The target is 50S ribosomal protein L29 from Geomicrobium sp. JCM 19039.

Target sequence: MMIGLLINEKEEVELRDLLYYEWQLLERRLQSEDVSGLSLRAVEEKRDVIRALYKRMERKELIRSYMK

Starting minibinder sequence: MVRITFEDGSTLDIPSSASPRLAMPALAVYLVAQIASNEDSEAARSLARSFARRARERAREEGVEEELEEILERIRRGLS

The two are predicted to dock like this:
């Protein structure tokens, strides 16, 4: 199990943007298509996972700190 | 530098000099590992596989595919 991530500020921005992008991509899929019955739940669950991860990253709960 | 610390005390370091070509793949690999460790569900595993696939595609474009595969293997062992 991974227990820590140490990155600089530029890498932190990239990580946050990657999480946000993936979260928004799944939200868009849920809103615009095509997703039917059983597949709908699978996409919703993925969106919920990435949203929770983004929120934890945003609050810096996953990153311990290094900043130099 | 991207440093990932595993529960067994080992670390994985990607130095800043290598970071421009590995930064995106390494960050994606980190996300895969965090997703897998936080959820034991098919949705989490599916998302982790999607991130791993995207990381491989980017690493191929950047010419660092072998380096990424070593990182993925180390992360997979750290999750076991």
């Amino acid at each position: 199990m991974m227990i820590g991530l140490l990155i600089n500020e530029k890498e932190e921005v990239e990580l946050r943007d990657l999480l946000y992008y993936e979260w928004q991509l799944l939200e868009r899929r849920l809103q615009s298509e095509d997703v039917s019955g059983l597949s709908l739940r699978a996409v919703e669950e993925k969106r919920d996972v990435i949203r929770a991860l983004y929120k934890r990253m945003e609050r810096k709960e996953l990153i311990r700190s290094y900043m130099k | 530098m991207v440093r990932i610390t595993f529960e067994d005390g080992s670390t994985l370091d990607i130095p800043s000099s290598a970071s421009p070509r590995l930064a995106m793949p390494a960050l994606a690999v980190y996300l895969v590992a965090q997703i897998a460790s936080n959820e034991d569900s098919e949705a989490a595993r599916s998302l982790a596989r999607s991130f791993a696939r995207r990381a491989r595609e980017r690493a191929r474009e950047e010419g660092v595919e072998e380096e990424l595969e070593e990182i993925l293997e180390r992360i997979r062992r750290g999750l076991s």

All structures and effects on binding described here are computed predictions, not measurements.

The first variant has alanine in place of Val2, a binder strand residue that rests against the target's Ile7 and Glu11. Following this mutation, the target is predicted to be bound about as well as by the starting design. Alanine only grazes the target's Leu6, Ile7 and Glu11, so valine's bulk seems dispensable. The starting design remains the reference, the best design so far, on which each variant is built.

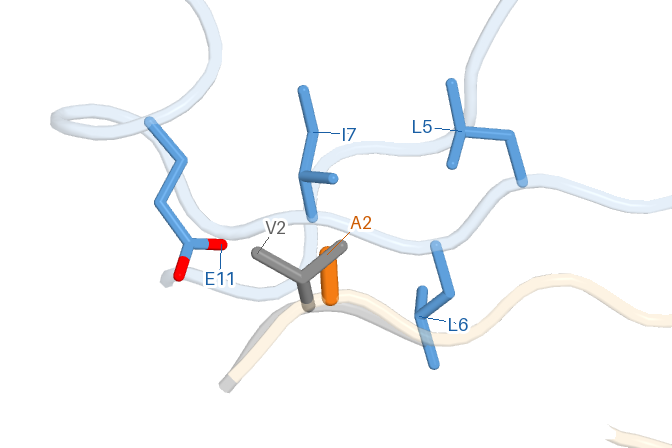
Alanine in place of binder Val2 near target Leu5, Leu6, Ile7 and Glu11, with the old side chain gray, the new one orange and the target's residues blue. The close-ups each come from a single predicted structure, whose polar contacts are dashed; some don't hold up in repeat predictions, and the text doesn't count them.

Next comes serine in place of the binder's Met1, whose backbone hydrogen-bonds to the target's Glu11. What this produces is essentially unaltered predicted binding. Serine keeps the backbone bond and adds a hydrogen bond to the target's Tyr66, which may be worth little where water can compete for it. The reference is unchanged.

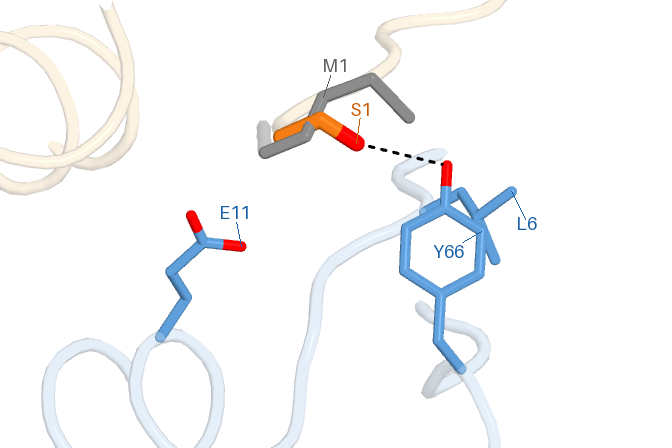
Serine in place of binder Met1, with target Leu6, Glu11 and Tyr66.

One variant combines leucine in place of the binder's Ala33, which touches target Met2, with tyrosine in place of its Arg54, which forms a salt bridge with target Glu22. In the prediction, the pair appears to be neutral, and neither is kept. Leu33 only brushes the target's Ile3, while Tyr54 trades the salt bridge for contact with the target's Leu18. The bridge seems replaceable, although the mutations could be masking each other.

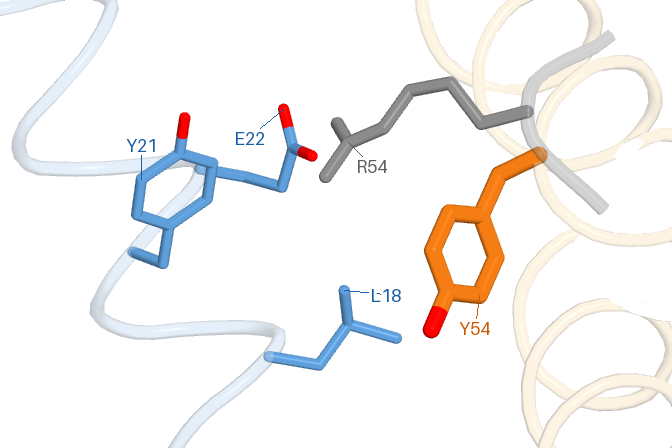
Tyrosine in place of binder Arg54, with target Leu18, Tyr21 and Glu22.

Consider alanine in place of Gly78, which lies in the binder's third helix and skims the target's Met1. Relative to the reference, predicted affinity is neither raised nor lowered. Alanine generally suits a helix, but here it makes no lasting contact with the target. Glycine stays.

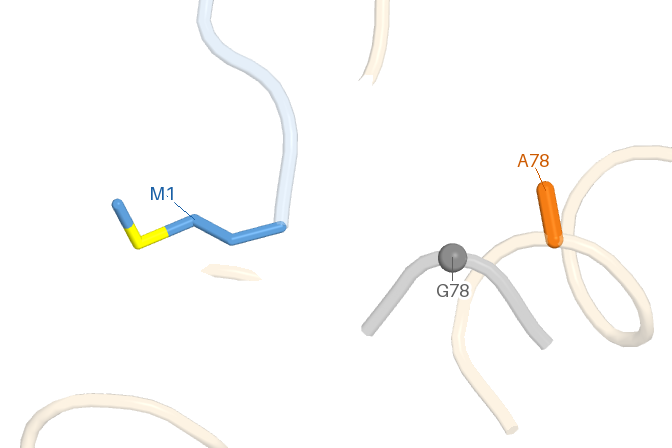
Alanine in place of binder Gly78, with target Met1.

Another variant has valine in place of Ala23, a first-helix residue grazing target Glu14, and proline in place of Ile75, a third-helix residue with no regular target contact. Together they may render the binder far less potent at binding the target, and no reliable complex is predicted. Proline could break the helix, or valine could crowd the interface, but the two effects cannot be separated. Both are dropped.

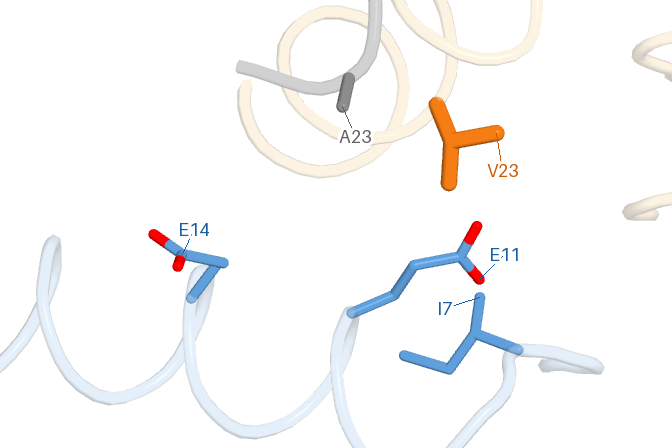
Valine in place of binder Ala23, with target Ile7, Glu11 and Glu14.

Asparagine in place of Thr5 alters a binder strand residue that makes backbone hydrogen bonds with the target's Ile3 and Gly4 and leans on Ile3. In this binder, the mutation does not appreciably alter predicted binding and is not kept. Asparagine leans on Gly4 instead and preserves the bonds, suggesting that main-chain pairing matters more here than the side chain.

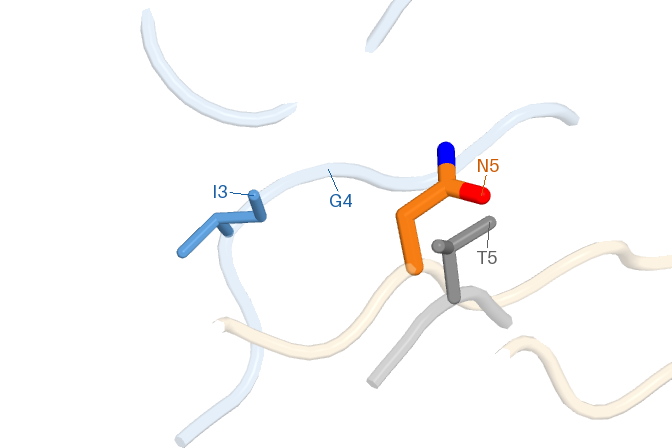
Asparagine in place of binder Thr5, with target Ile3 and Gly4.

Valine in place of Leu27 shortens a side chain in the binder's first helix that meets the target's Glu14 and Leu15. Following this mutation, the target is predicted to be bound better than by the reference. The binder shifts, and Val27 sits against the target's Leu5 and Leu15. Binder Met24 gains target Glu11 and Leu15, and binder Pro25 gains target Leu18, though binder Tyr30 and Leu31 lose some contacts. The smaller side chain probably lets the helix settle more favorably on this hydrophobic patch. This variant becomes the reference.

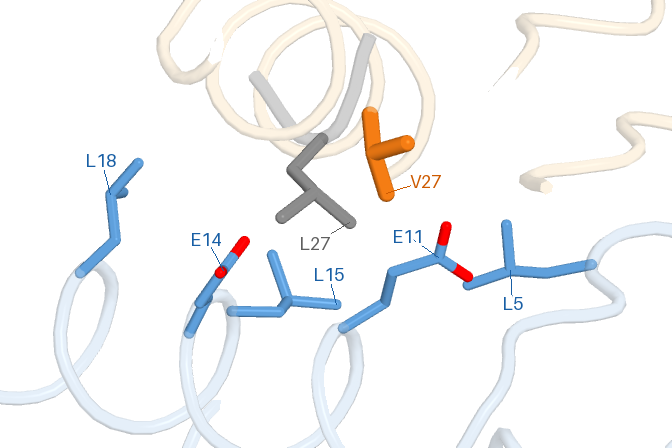
Valine in place of binder Leu27, with target Leu5, Glu11, Glu14, Leu15 and Leu18.

Valine in place of Phe6 is paired with glutamine in place of Glu7, at the end of the binder's strand, where both old residues lightly touch the target's Ile3. What the pair produces is much weaker predicted binding, and it is discarded. Val6 grazes the target's Met2, while Gln7 rests on that methionine and forms a backbone hydrogen bond with it. These contacts do not explain the drop. Losing the aromatic ring might loosen the binder's core, but neither mutation is tested alone.

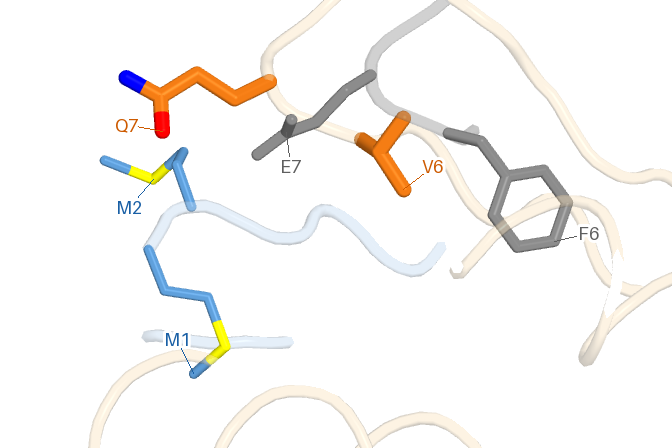
Valine in place of binder Phe6 and glutamine in place of Glu7, with target Met1 and Met2 and the old binder overlaid on the new pose.

Glutamate in place of Tyr30 changes a first-helix residue of the binder that just reaches the target's Ile3 and Gly4. In the prediction, it appears to compromise binding severely. Glu30 lies against the target's Met2, and the binder moves, losing the hydrogen bond from its Met1 to target Glu11 and the contact of its Val27 with target Leu15. A charge is probably costly beside the nonpolar methionine. The reference keeps tyrosine.

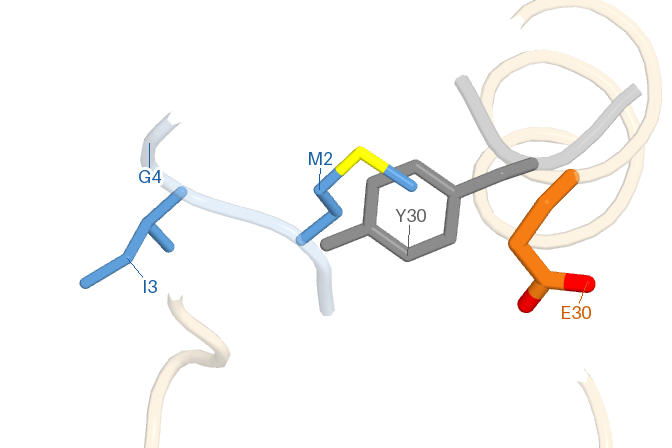
Glutamate in place of binder Tyr30, with target Met2, Ile3 and Gly4.

Consider tryptophan in place of Val32, which sits in the binder's first helix in slight contact with the target's Leu53. Relative to the reference, predicted affinity is greatly lowered. Tryptophan finds no stable partner on the target. The binder's strand gains contacts, but its Met24, Pro25 and Leu31 lose target Leu15, Leu18 and Leu62, respectively. The ring may be too bulky for the helix to stay seated, and it is not kept.

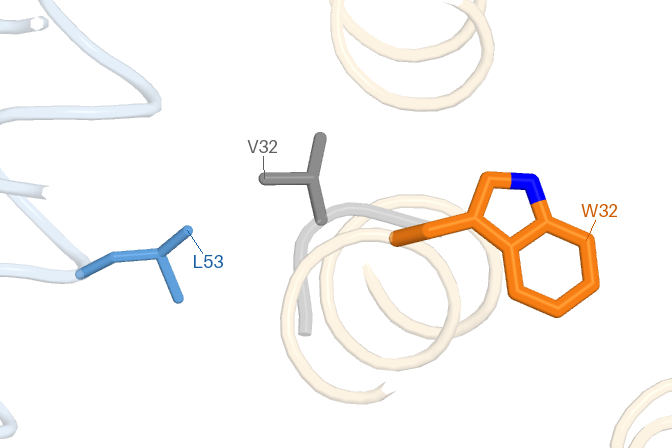
Tryptophan in place of binder Val32, with target Leu53.

A further variant has leucine in place of the same Val32, beside target Leu53, and arginine in place of Glu66, a third-helix residue with no persistent target contact. By prediction, these may render the binder more potent at binding the target than the reference. Leu32 now nestles against Leu53, and binder Phe51 exchanges target Ile50 for Leu18, while Arg66 still makes no lasting contact. Leucine plausibly bridges a gap without tryptophan's bulk, but the charge reversal could also contribute. Both mutations enter the reference.

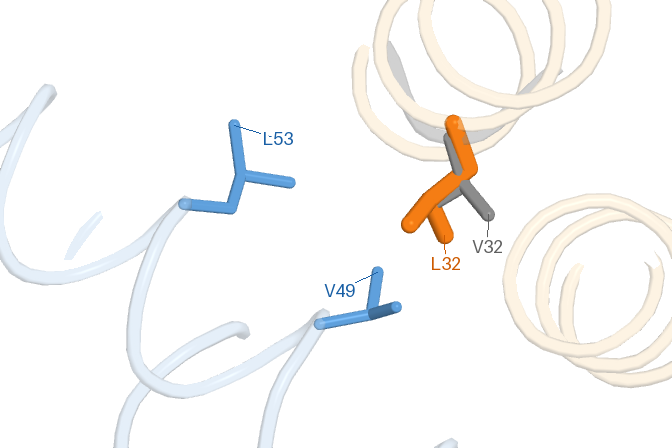
Leucine in place of binder Val32, with target Val49 and Leu53.

Isoleucine in place of Leu47 reshapes a residue of the binder's second helix that lies against the target's Lys46 and Val49. In this binder, the mutation reduces predicted binding, so leucine stays. Isoleucine touches the same residues, leaving the loss unexplained by contacts. Its branch next to the backbone may suit the helix less well.

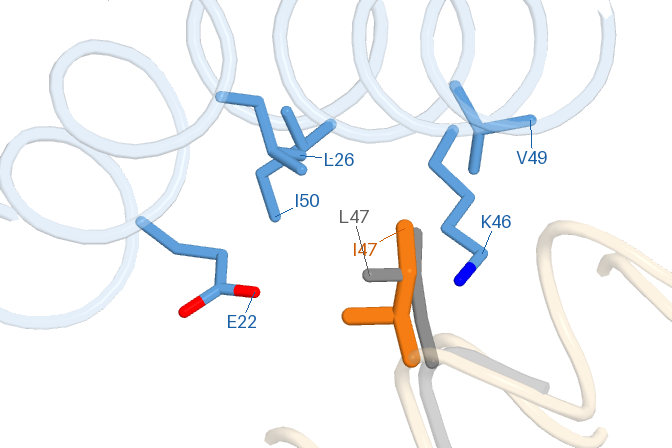
Isoleucine in place of binder Leu47, with target Glu22, Leu26, Lys46, Val49 and Ile50.

Valine in place of Thr5 revisits the binder's strand, where threonine now shares a backbone hydrogen bond with target Gly4 and touches target Tyr66. Following this mutation, the target is predicted to be bound about as well as by the reference. Valine keeps the bond and rests on Gly4, again suggesting that the backbone does the work. Threonine stays.

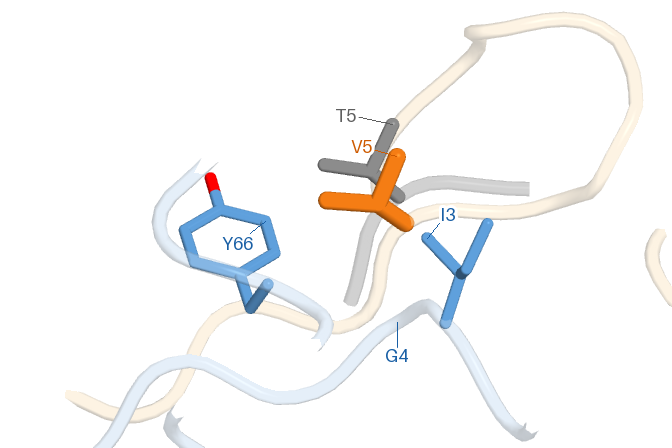
Valine in place of binder Thr5, with target Ile3, Gly4 and Tyr66.

Alanine in place of the binder's Val2 is now tried on the current reference, where valine contacts target Ile7. What it produces is essentially unaltered predicted binding, and it is not adopted. Alanine again just brushes the target's Leu6, Ile7 and Glu11. The hydrogen bond from binder Ser46 to target Lys46 also disappears, so neither that bond nor valine's bulk seems essential.

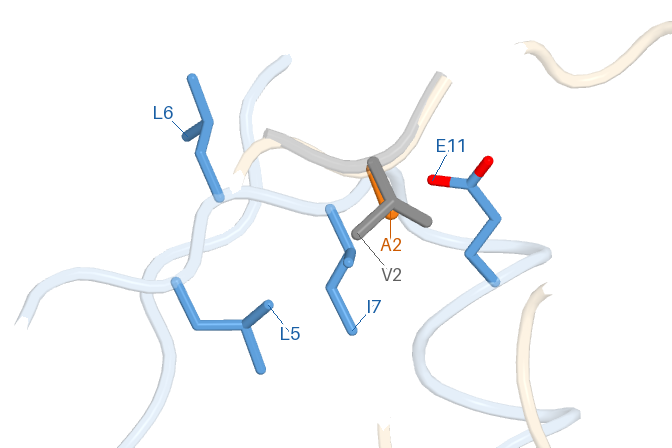
Alanine in place of binder Val2, with target Leu5, Leu6, Ile7 and Glu11.

Leucine in place of Tyr30 changes a binder residue that now only skims the target's Met2 and Ile3. In the prediction, it appears to boost binding. Leu30 fits against Met2, as do the binder's Ile4 and Phe6, while its Thr5 gains target Ile3. Glutamate reached the same methionine with the opposite result, so the benefit probably comes from enclosing it in nonpolar side chains. This variant becomes the reference.

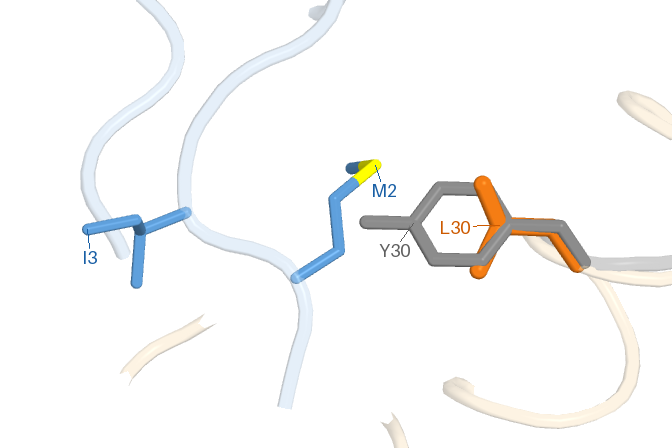
Leucine in place of binder Tyr30, with target Met2 and Ile3.

Consider glutamate in place of Ile4, a binder strand residue lying against the target's Met2. Relative to the reference, predicted affinity is sharply lowered, and no dependable complex emerges. A carboxylate in this hydrophobic cluster would probably disrupt the interface, the binder's own fold or both. Isoleucine stays.

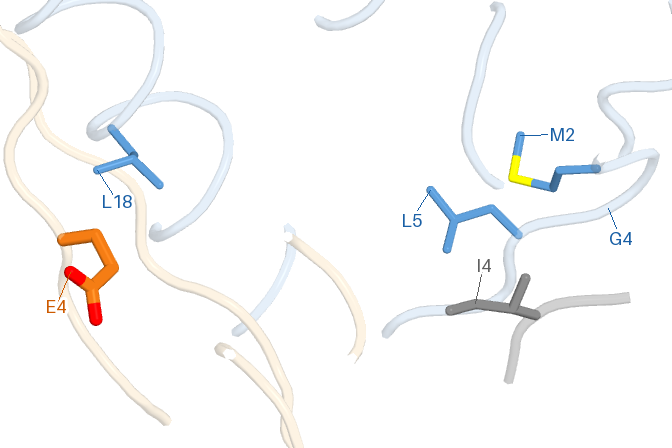
Glutamate in place of binder Ile4, overlaid on the earlier design's pose, with target Met2, Gly4, Leu5 and Leu18.

The best design overall carries Val27, Leu30, Leu32 and Arg66. Its interface is confidently modelled, and it is predicted to bind far better than the starting design.

Final sequence: MVRITFEDGSTLDIPSSASPRLAMPAVAVLLLAQIASNEDSEAARSLARSFARRARERAREEGVERELEEILERIRRGLS

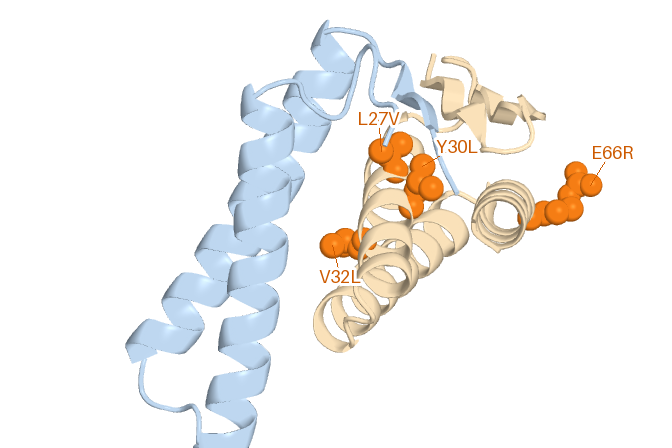
The whole final complex, with the target pale blue, the binder pale orange and the side chains that differ from the start as orange spheres.

Against this target, the predictions favor a binder strand that pairs with the backbone of target Met1, Ile3, Gly4 and Leu6. Binder positions 1, 2 and 5 tolerate the substitutions tried, whereas the target's Met2 is best surrounded by nonpolar side chains, supplied by binder Ile4, Phe6 and Leu30.

On the binder's first helix, they favor modest aliphatic residues: valine at 27 against target Leu5 and Leu15, and leucine at 32 against target Leu53, though the latter was tested only with Arg66. On its second helix, leucine is preferred to isoleucine at 47, beside target Lys46 and Val49, while the salt bridge from binder Arg54 to target Glu22 appears optional.

The predictions argue against glutamate at binder position 4 or 30, tryptophan at 32, and the combinations of Val6 with Gln7 and Val23 with Pro75. Above all, they favor well-sized hydrophobic side chains around a paired strand.